# Side-chain swaps in a minibinder against a cyanobacterial DUF3944 protein

The target was a DUF3944 domain-containing protein from Cyanobacteriota.

Target sequence: MTKLTSEEISNLRSELANNPEALEALDVIEEWDGDLADAAESLATRNGIEGVENNADLRWFTEILRQCHGHICQPKYKKFRENYLPALIGVVAEFLAGSLKFKPLVAGLIATPVAIYIEKEGMENFCKSYDPNA

Starting binder: NELSEEEIKKLEELFESFTPKEKEFRRELAKELPDVARYILRQALKARGFTEETIEIIVEFLMSQQ

A model of the two together, with the target as the first chain:
């Protein structure tokens, strides 16, 4: 389980100062002691997403990451996805809203913990398990 | 006249806050991933206190200038 420290949350608030939706998501991440998966699942549940599981073997957050994987790792996002966290959040939000049919507000909120997780894991590590054409 | 002079000054201050490198990145983003660029722009305007109605006017205008 990826957990952010208080210092990491503070740095992210500064980096995301121009993204109020992401700041709202960071407040929820802080409520969950920095746990990205718990925060994302809480954001989903409080916004009416059904089927959110708390089972450690079949976590909803892990399934969301798996579904985002093919979208985010496409070559067309390579230039933007590693250089600017607000852009990565936007790419994830676009997928959640467009492909998974989340309401735009919900997509933007969930996209924040997803994007932070990917940044902490490292984009190359995250995309290794999916990239069919290196 | 849709934007007040105060609103225009706020918008100018936002764009002046970007470095030349940030401006180039945002221009490339708007060209290649316009929906992502719209998302980022909406959030930046919301952070500056613009209303949702005004945000949509600004976003439509700026994206039409691309």
């Amino acid at each position: 389980m990826t957990k952010l420290t208080s210092e990491e949350i503070s740095n992210l608030r500064s980096e995301l100062a121009n993204n109020p939706e992401a700041l709202e998501a960071l407040d929820v991440i802080e409520e969950w002691d920095g746990d990205l998966a718990d925060a994302a699942e809480s954001l989903a549940t409080r916004n009416g997403i059904e089927g959110v599981e708390n089972n450690a073997d079949l976590r909803w957050f892990t399934e969301i990451l798996r579904q985002c994987h093919g979208h985010i790792c496409q070559p067309k996002y390579k230039k933007f996805r590693e250089n600017y966290l607000p852009a990565l959040i936007g790419v994830v939000a676009e997928f959640l809203a467009g492909s998974l049919k989340f309401k735009p507000l919900v997509a933007g909120l969930i996209a924040t913990p997803v994007a932070i997780y990917i940044e902490k894991e490292g984009m190359e590590n995250f995309c290794k398990s999916y990239d069919p054409n290196a | 006249n849709e934007l007040s002079e105060e609103e225009i000054k706020k918008l100018e201050e936002l764009f002046e806050s970007f470095t030349p490198k940030e401006k180039e990145f945002r221009r490339e983003l708007a060209k290649e991933l316009p929906d992502v660029a719209r998302y980022i722009l909406r959030q930046a305007l919301k952070a500056r206190g613009f209303t949702e109605e005004t945000i949509e006017i600004i976003v439509e205008f700026l994206m039409s200038q691309q």

All structures and binding changes here were computed, and none was checked by experiment.

## 1. Leu29Lys, Leu33Tyr, Tyr39His, Gln43Met

With these four binder swaps, predicted affinity fell far below that of the starting design, which remained the parent. The model could not place the candidate reliably. Both leucines had rested against target Phe80, while binder Tyr39 and Gln43 had hydrogen-bonded to target Glu21. Putting a charge beside Phe80 and disturbing those bonds could each have hurt.

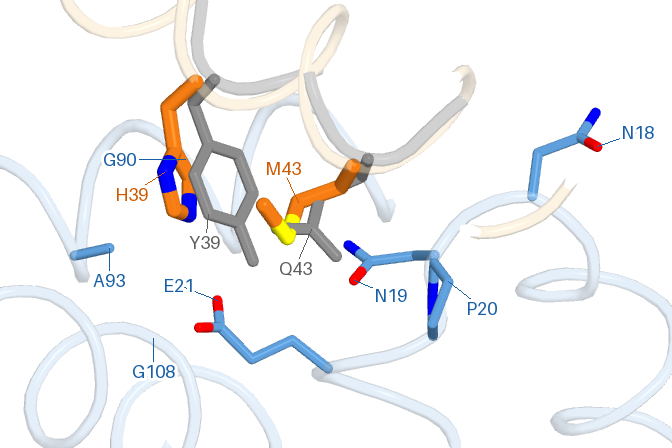
Tyr39His and Gln43Met laid onto the parent's pose, with old side chains gray, new ones orange and target residues, including Asn19, Glu21 and Gly90, blue. The close-ups each come from a single predicted structure, whose polar contacts are dashed; the description keeps to bonds found in a majority of the models.

## 2. Glu24Gln, Leu29Phe, Val36Met, Gln43Glu

My read on this set was a large predicted loss, with no dependable binding mode. Binder Val36 had fitted against target Ala87, Gly90 and Val91, where methionine may have been too long. Gln43Glu would also have put a negative charge beside target Glu21, although neither effect was isolated.

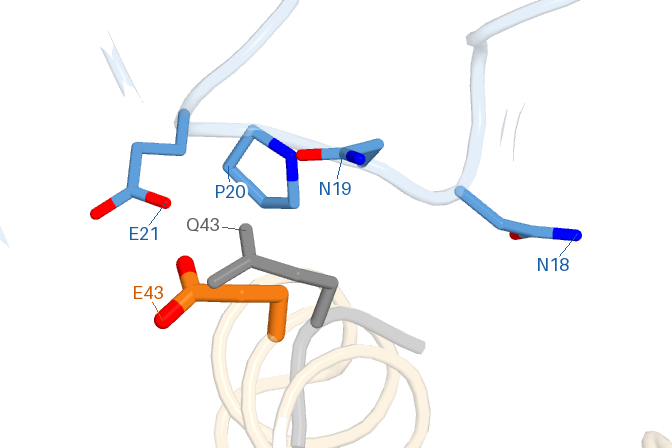
Gln43Glu laid onto the parent's pose beside target Asn18, Asn19, Pro20 and Glu21.

## 3. Leu33Tyr

Alone, Leu33Tyr appeared detrimental to modelled binding. This binder loop position kept its contacts with target Tyr77 and Phe80 and added a hydrogen bond to the Lys76 backbone. However, binder Glu28 and Glu32 lost contact with Phe80, and binder Gln43 lost its bond to the target Glu21 backbone. Fitting the ring probably cost more than the new bond returned.

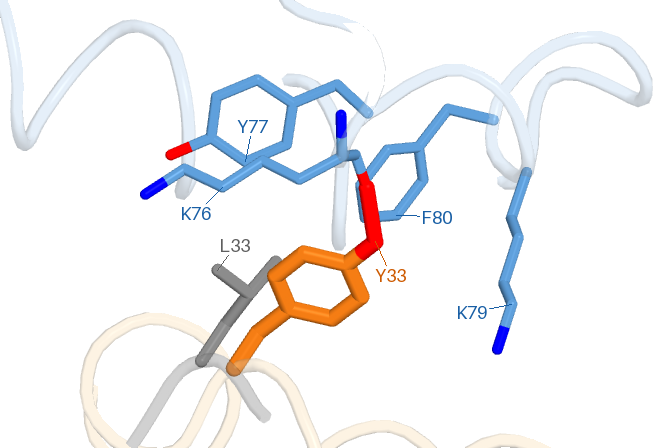
Leu33Tyr with target Lys76, Tyr77, Lys79 and Phe80.

## 4. Asp35Gly, Ile40Val, Ala44Gly

This candidate, with three smaller residues in helix 3, was predicted to bind more strongly and became the parent. Asp35Gly removed a negative charge near target Glu94, plausibly easing repulsion. Binder Val40 still touched target Pro86 but not Ala87, and Gly44 preserved the backbone hydrogen bond to target Asn18.

Elsewhere, binder Ser17 gained a bond to Asn18, and Leu29 and Leu33 reached target Ala87 and Lys76, respectively, though binder Tyr39 lost its bond to target Asn19. No single swap could take the credit.

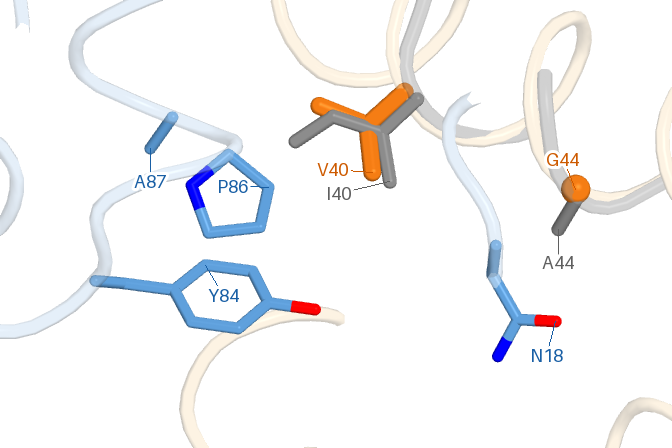
Ile40Val and Ala44Gly with target Asn18, Tyr84, Pro86 and Ala87.

## 5. Phe25Ile

Phe25Ile, in helix 2, helped computed binding and was carried forward. The phenylalanine had touched target Asn83 and Tyr84, whereas isoleucine met only Tyr84, and binder Leu33 let go of target Lys76. The smaller hydrophobic group may have fitted more comfortably, but the contacts alone did not explain the gain.

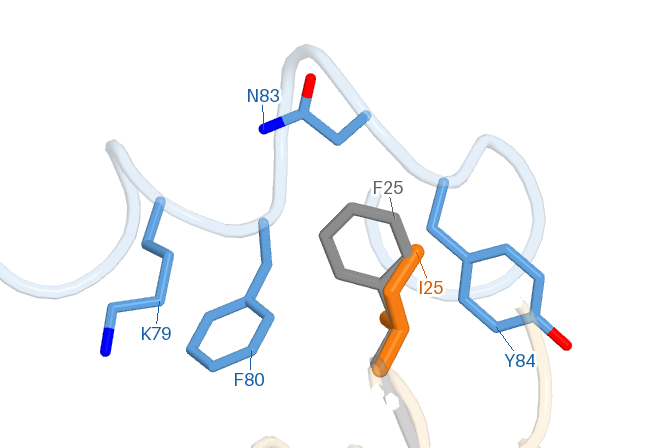
Phe25Ile with target Lys79, Phe80, Asn83 and Tyr84.

## 6. Leu14Thr, Ser17His, Glu28Ile, Gln43Asn

These swaps sharply decreased predicted affinity and left the binder's placement uncertain. Binder Ser17 had hydrogen-bonded to target Asn18, and binder Gln43 to both the backbone and side chain of target Glu21. Asparagine retains the amide but is one carbon shorter, so it may have fallen short of those partners.

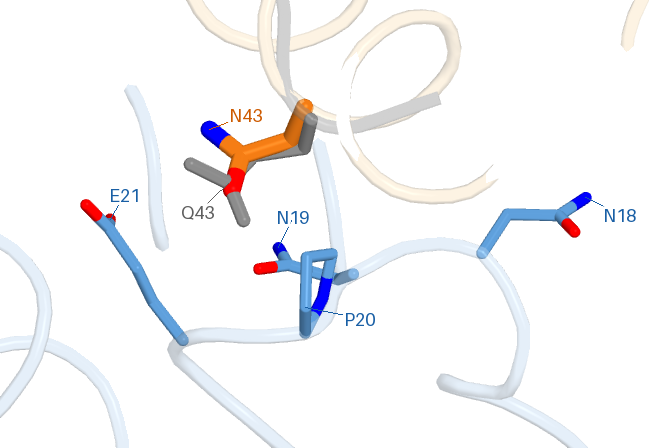
Gln43Asn with target Asn18, Asn19, Pro20 and Glu21.

## 7. Ile25Val, Glu32Tyr, Ala47Lys, Arg48Ile

For this set, the prediction pointed to a large loss in affinity. Binder Lys47, in helix 3, gained a hydrogen bond to target Asn18, but binder Ser17 lost its own. Binder Tyr32 still met target Phe80 while giving up the salt bridge to Lys79. Target Tyr84 stayed against binder Val25 but lost its bond to Glu22 and its packing with Arg26. Together, these losses probably outweighed the added bond.

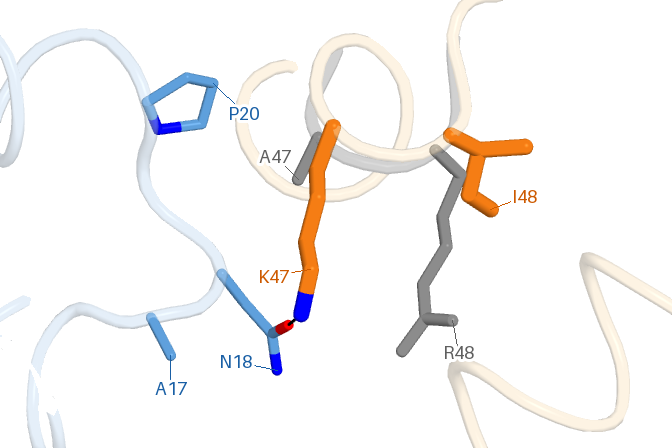
Ala47Lys and Arg48Ile with target Ala17, Asn18 and Pro20.

## 8. Lys21Gln, Arg26Leu, Val40Ile, Lys46Ala

This combination appeared beneficial to predicted binding and became the parent. The restored binder Ile40 spanned target Tyr84, Pro86 and Ala87, where valine had reached only Pro86, and binder Tyr39 regained its bond to target Asn19.

Arg26Leu gave up a hydrogen bond to Tyr84, Lys46Ala removed a salt bridge to target Glu21, and binder position 21 had no lasting contact either way. Fuller nonpolar packing may have compensated, since polar pairs near solvent often contribute little.

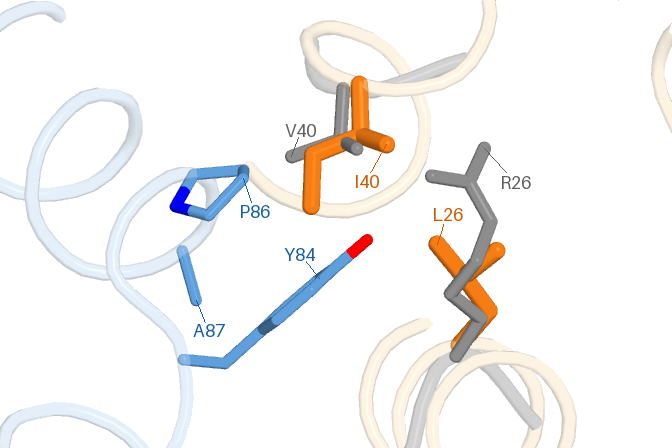
Val40Ile and Arg26Leu with target Tyr84, Pro86 and Ala87.

## 9. Ile40Phe

The Ile40Phe candidate's modelled binding was far weaker than the parent's. The ring still touched target Tyr84 and Pro86 but no longer Ala87. As a lone swap, it suggested that this site suited a branched aliphatic side chain much better than a broad, rigid ring.

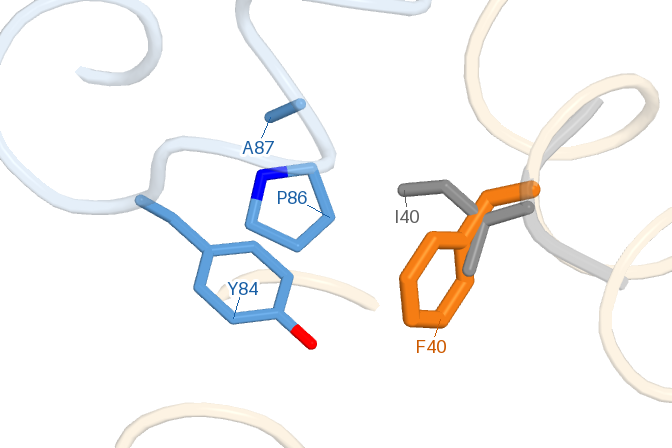
Ile40Phe with target Tyr84, Pro86 and Ala87.

## 10. Ile25Asn, Gly44Leu, Ala47Val, Arg48Leu

Together these swaps badly hurt computed binding, and no trustworthy complex emerged. Binder Gly44 and Ala47 had lain against target Asn18, so larger side chains may have pushed helix 3 away from that loop. Ile25Asn also made a hydrophobic neighbor of target Tyr84 polar.

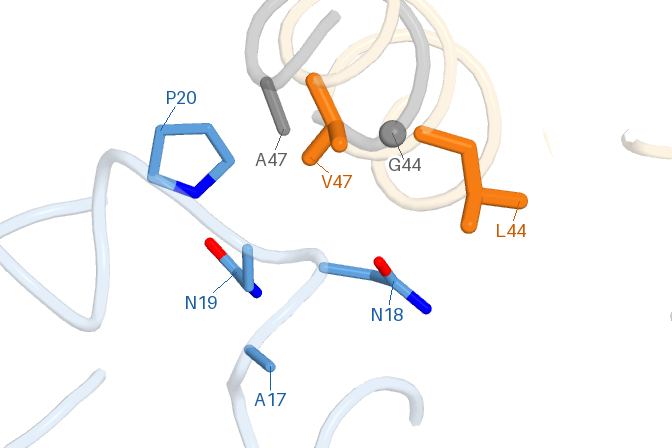
Ala47Val and Gly44Leu with target Ala17, Asn18, Asn19 and Pro20.

## 11. Leu11Ile, Glu22Gln, Val36Ile, Gln43Pro

With these swaps, expected affinity dropped steeply, and the new contacts could not be assigned. Gln43Pro was one suspect, since proline disrupts helices and lacks the amide that had bonded to target Glu21. Changes to binder Glu22, bonded to target Tyr84, and binder Val36, beside target Gly90, could also have contributed.

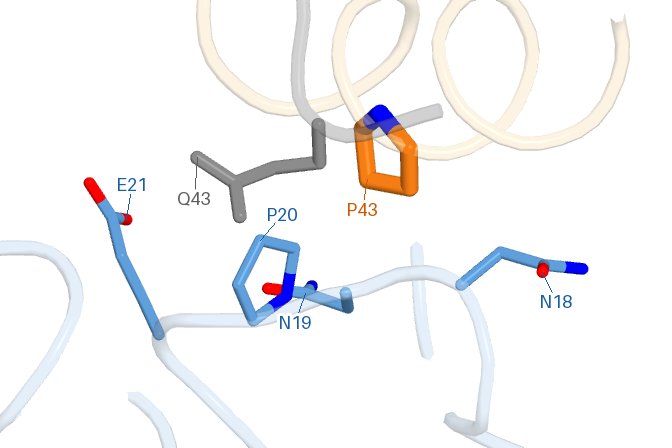
Gln43Pro with target Asn18, Asn19, Pro20 and Glu21.

## 12. Ile25Val, Glu28Met, Leu29Ile, Gln43His

I read this candidate as a large predicted loss. The three helix 2 positions kept their target partners, Tyr84 or Phe80. Binder His43 bonded to the side chain of target Glu21 but not its backbone, and binder Tyr39 lost its bonds to target Asn19 and Glu21. New contacts from binder Leu26 to Tyr84 and from Tyr39 to target Ala93 apparently could not make up for the thinner polar network.

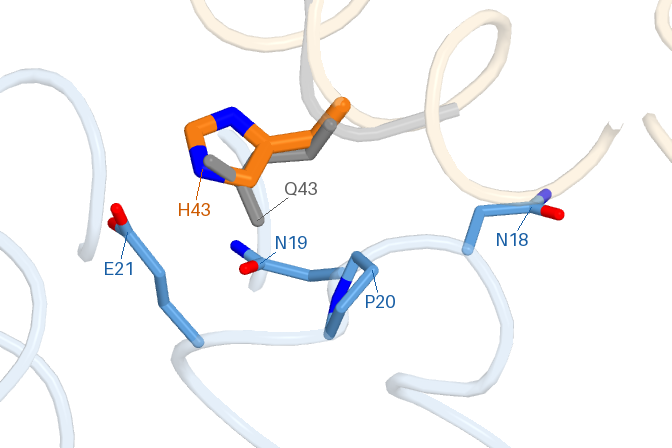
Gln43His with target Asn18, Asn19, Pro20 and Glu21.

## 13. Ser17Leu

Ser17Leu looked harmful to binding in the model. This helix 1 serine had hydrogen-bonded to target Asn18, which leucine, lacking a hydroxyl, only grazed. With no other contact changes, the missing bond was the likeliest cause.

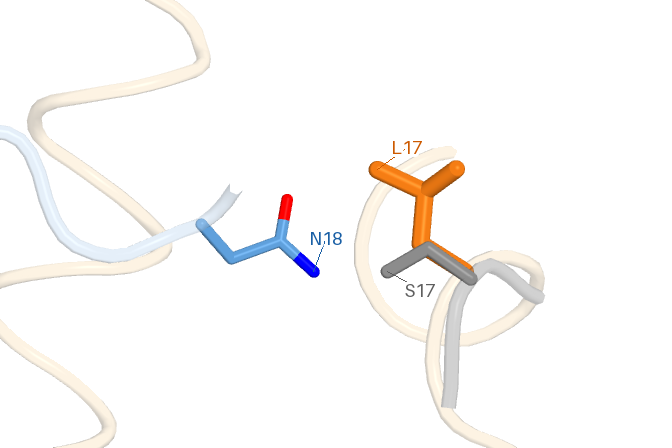
Ser17Leu with target Asn18.

## 14. Ile25Asp, Glu28Met, Gly44Tyr, Ala47Phe

This candidate was predicted to bind far more weakly than the parent and had no convincing docked arrangement. Aromatic rings replaced two tiny binder residues beside target Asn18 and Pro20, probably crowding the loop. Ile25Asp also introduced a charge where isoleucine had leaned on target Tyr84.

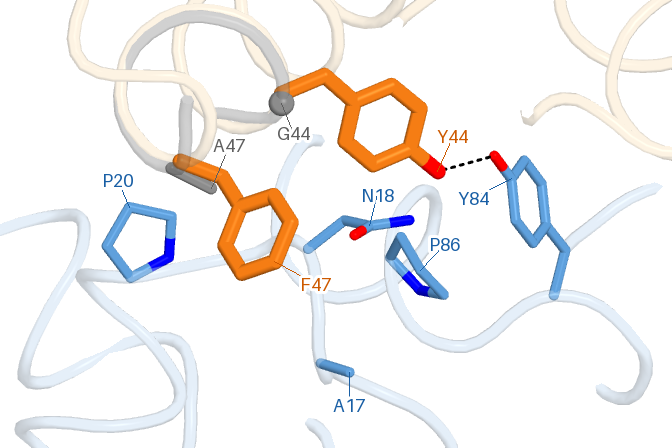
Ala47Phe and Gly44Tyr with target Ala17, Asn18, Pro20, Tyr84 and Pro86.

## 15. Gly44Asn

Evaluated alone, Gly44Asn hurt predicted binding. The backbone bond to target Asn18 survived, but binder Ser17 lost its bond to that residue, and binder Gln43 lost its bond to the target Glu21 side chain. Added bulk at this point in helix 3 seemed to unsettle its neighbors.

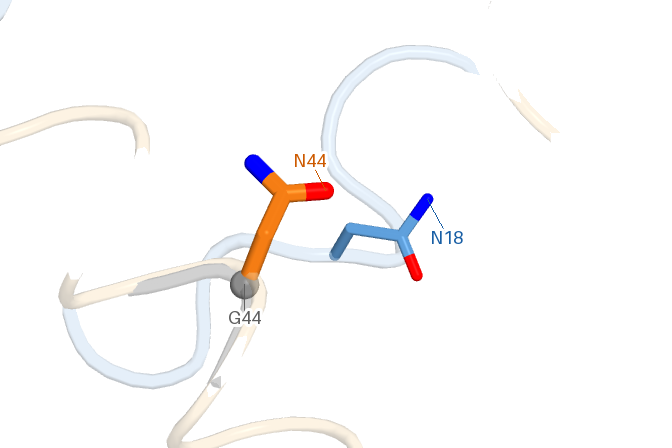
Gly44Asn with target Asn18.

## 16. Ile25Ser, Leu29Met, Glu32Asp, Ile40Ala

These swaps greatly decreased computed affinity and left the interface unresolved. Shrinking both binder isoleucines would have removed nonpolar surface from around target Tyr84, and the shorter binder Asp32 may have struggled to reach target Lys79. Their separate effects remained unknown.

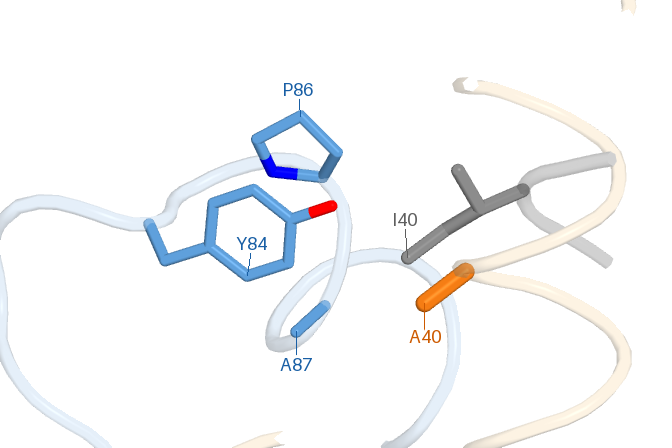
Ile40Ala with target Tyr84, Pro86 and Ala87.

## The final design and what the predictions favored

Candidate 8 was the best overall, with far better predicted binding than the start and a confidently modelled interface. It carried Lys21Gln, Phe25Ile, Arg26Leu, Asp35Gly, Ala44Gly and Lys46Ala, with position 40 back at isoleucine.

Final binder: NELSEEEIKKLEELFESFTPQEKEILRELAKELPGVARYILRQGLAARGFTEETIEIIVEFLMSQQ

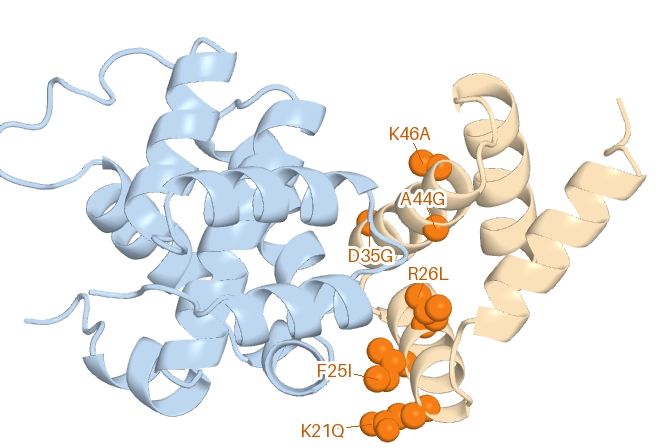
The final complex, with the target pale blue, the binder pale orange and side chains that differ from the start as orange spheres.

The predictions favored aliphatic side chains against the target's nonpolar patch: binder Ile25 on target Tyr84, Leu29 and Leu33 on Phe80, Val36 by Gly90, and Ile40 across Tyr84, Pro86 and Ala87. In single swaps at binder positions 25, 33 and 40, the aromatic option always did worse. Alongside, binder Glu22 and Glu32 supplied polar partners for target Tyr84 and Lys79.

Along target Asn18 to Glu21, the predictions favored hydrogen bonds from binder Ser17, Tyr39 and Gln43, with very small residues at 44 and 47. Single swaps supported keeping Ser17 and Gly44. Every candidate that replaced Gln43 fared far worse, though always with other swaps present.

The models thus argued against rings at binder positions 25, 33 and 40, bulk at 44 and loss of the Ser17 hydroxyl. More tentatively, they disfavored enlarging Ala47, replacing Gln43 or placing an acid at 35 beside target Glu94.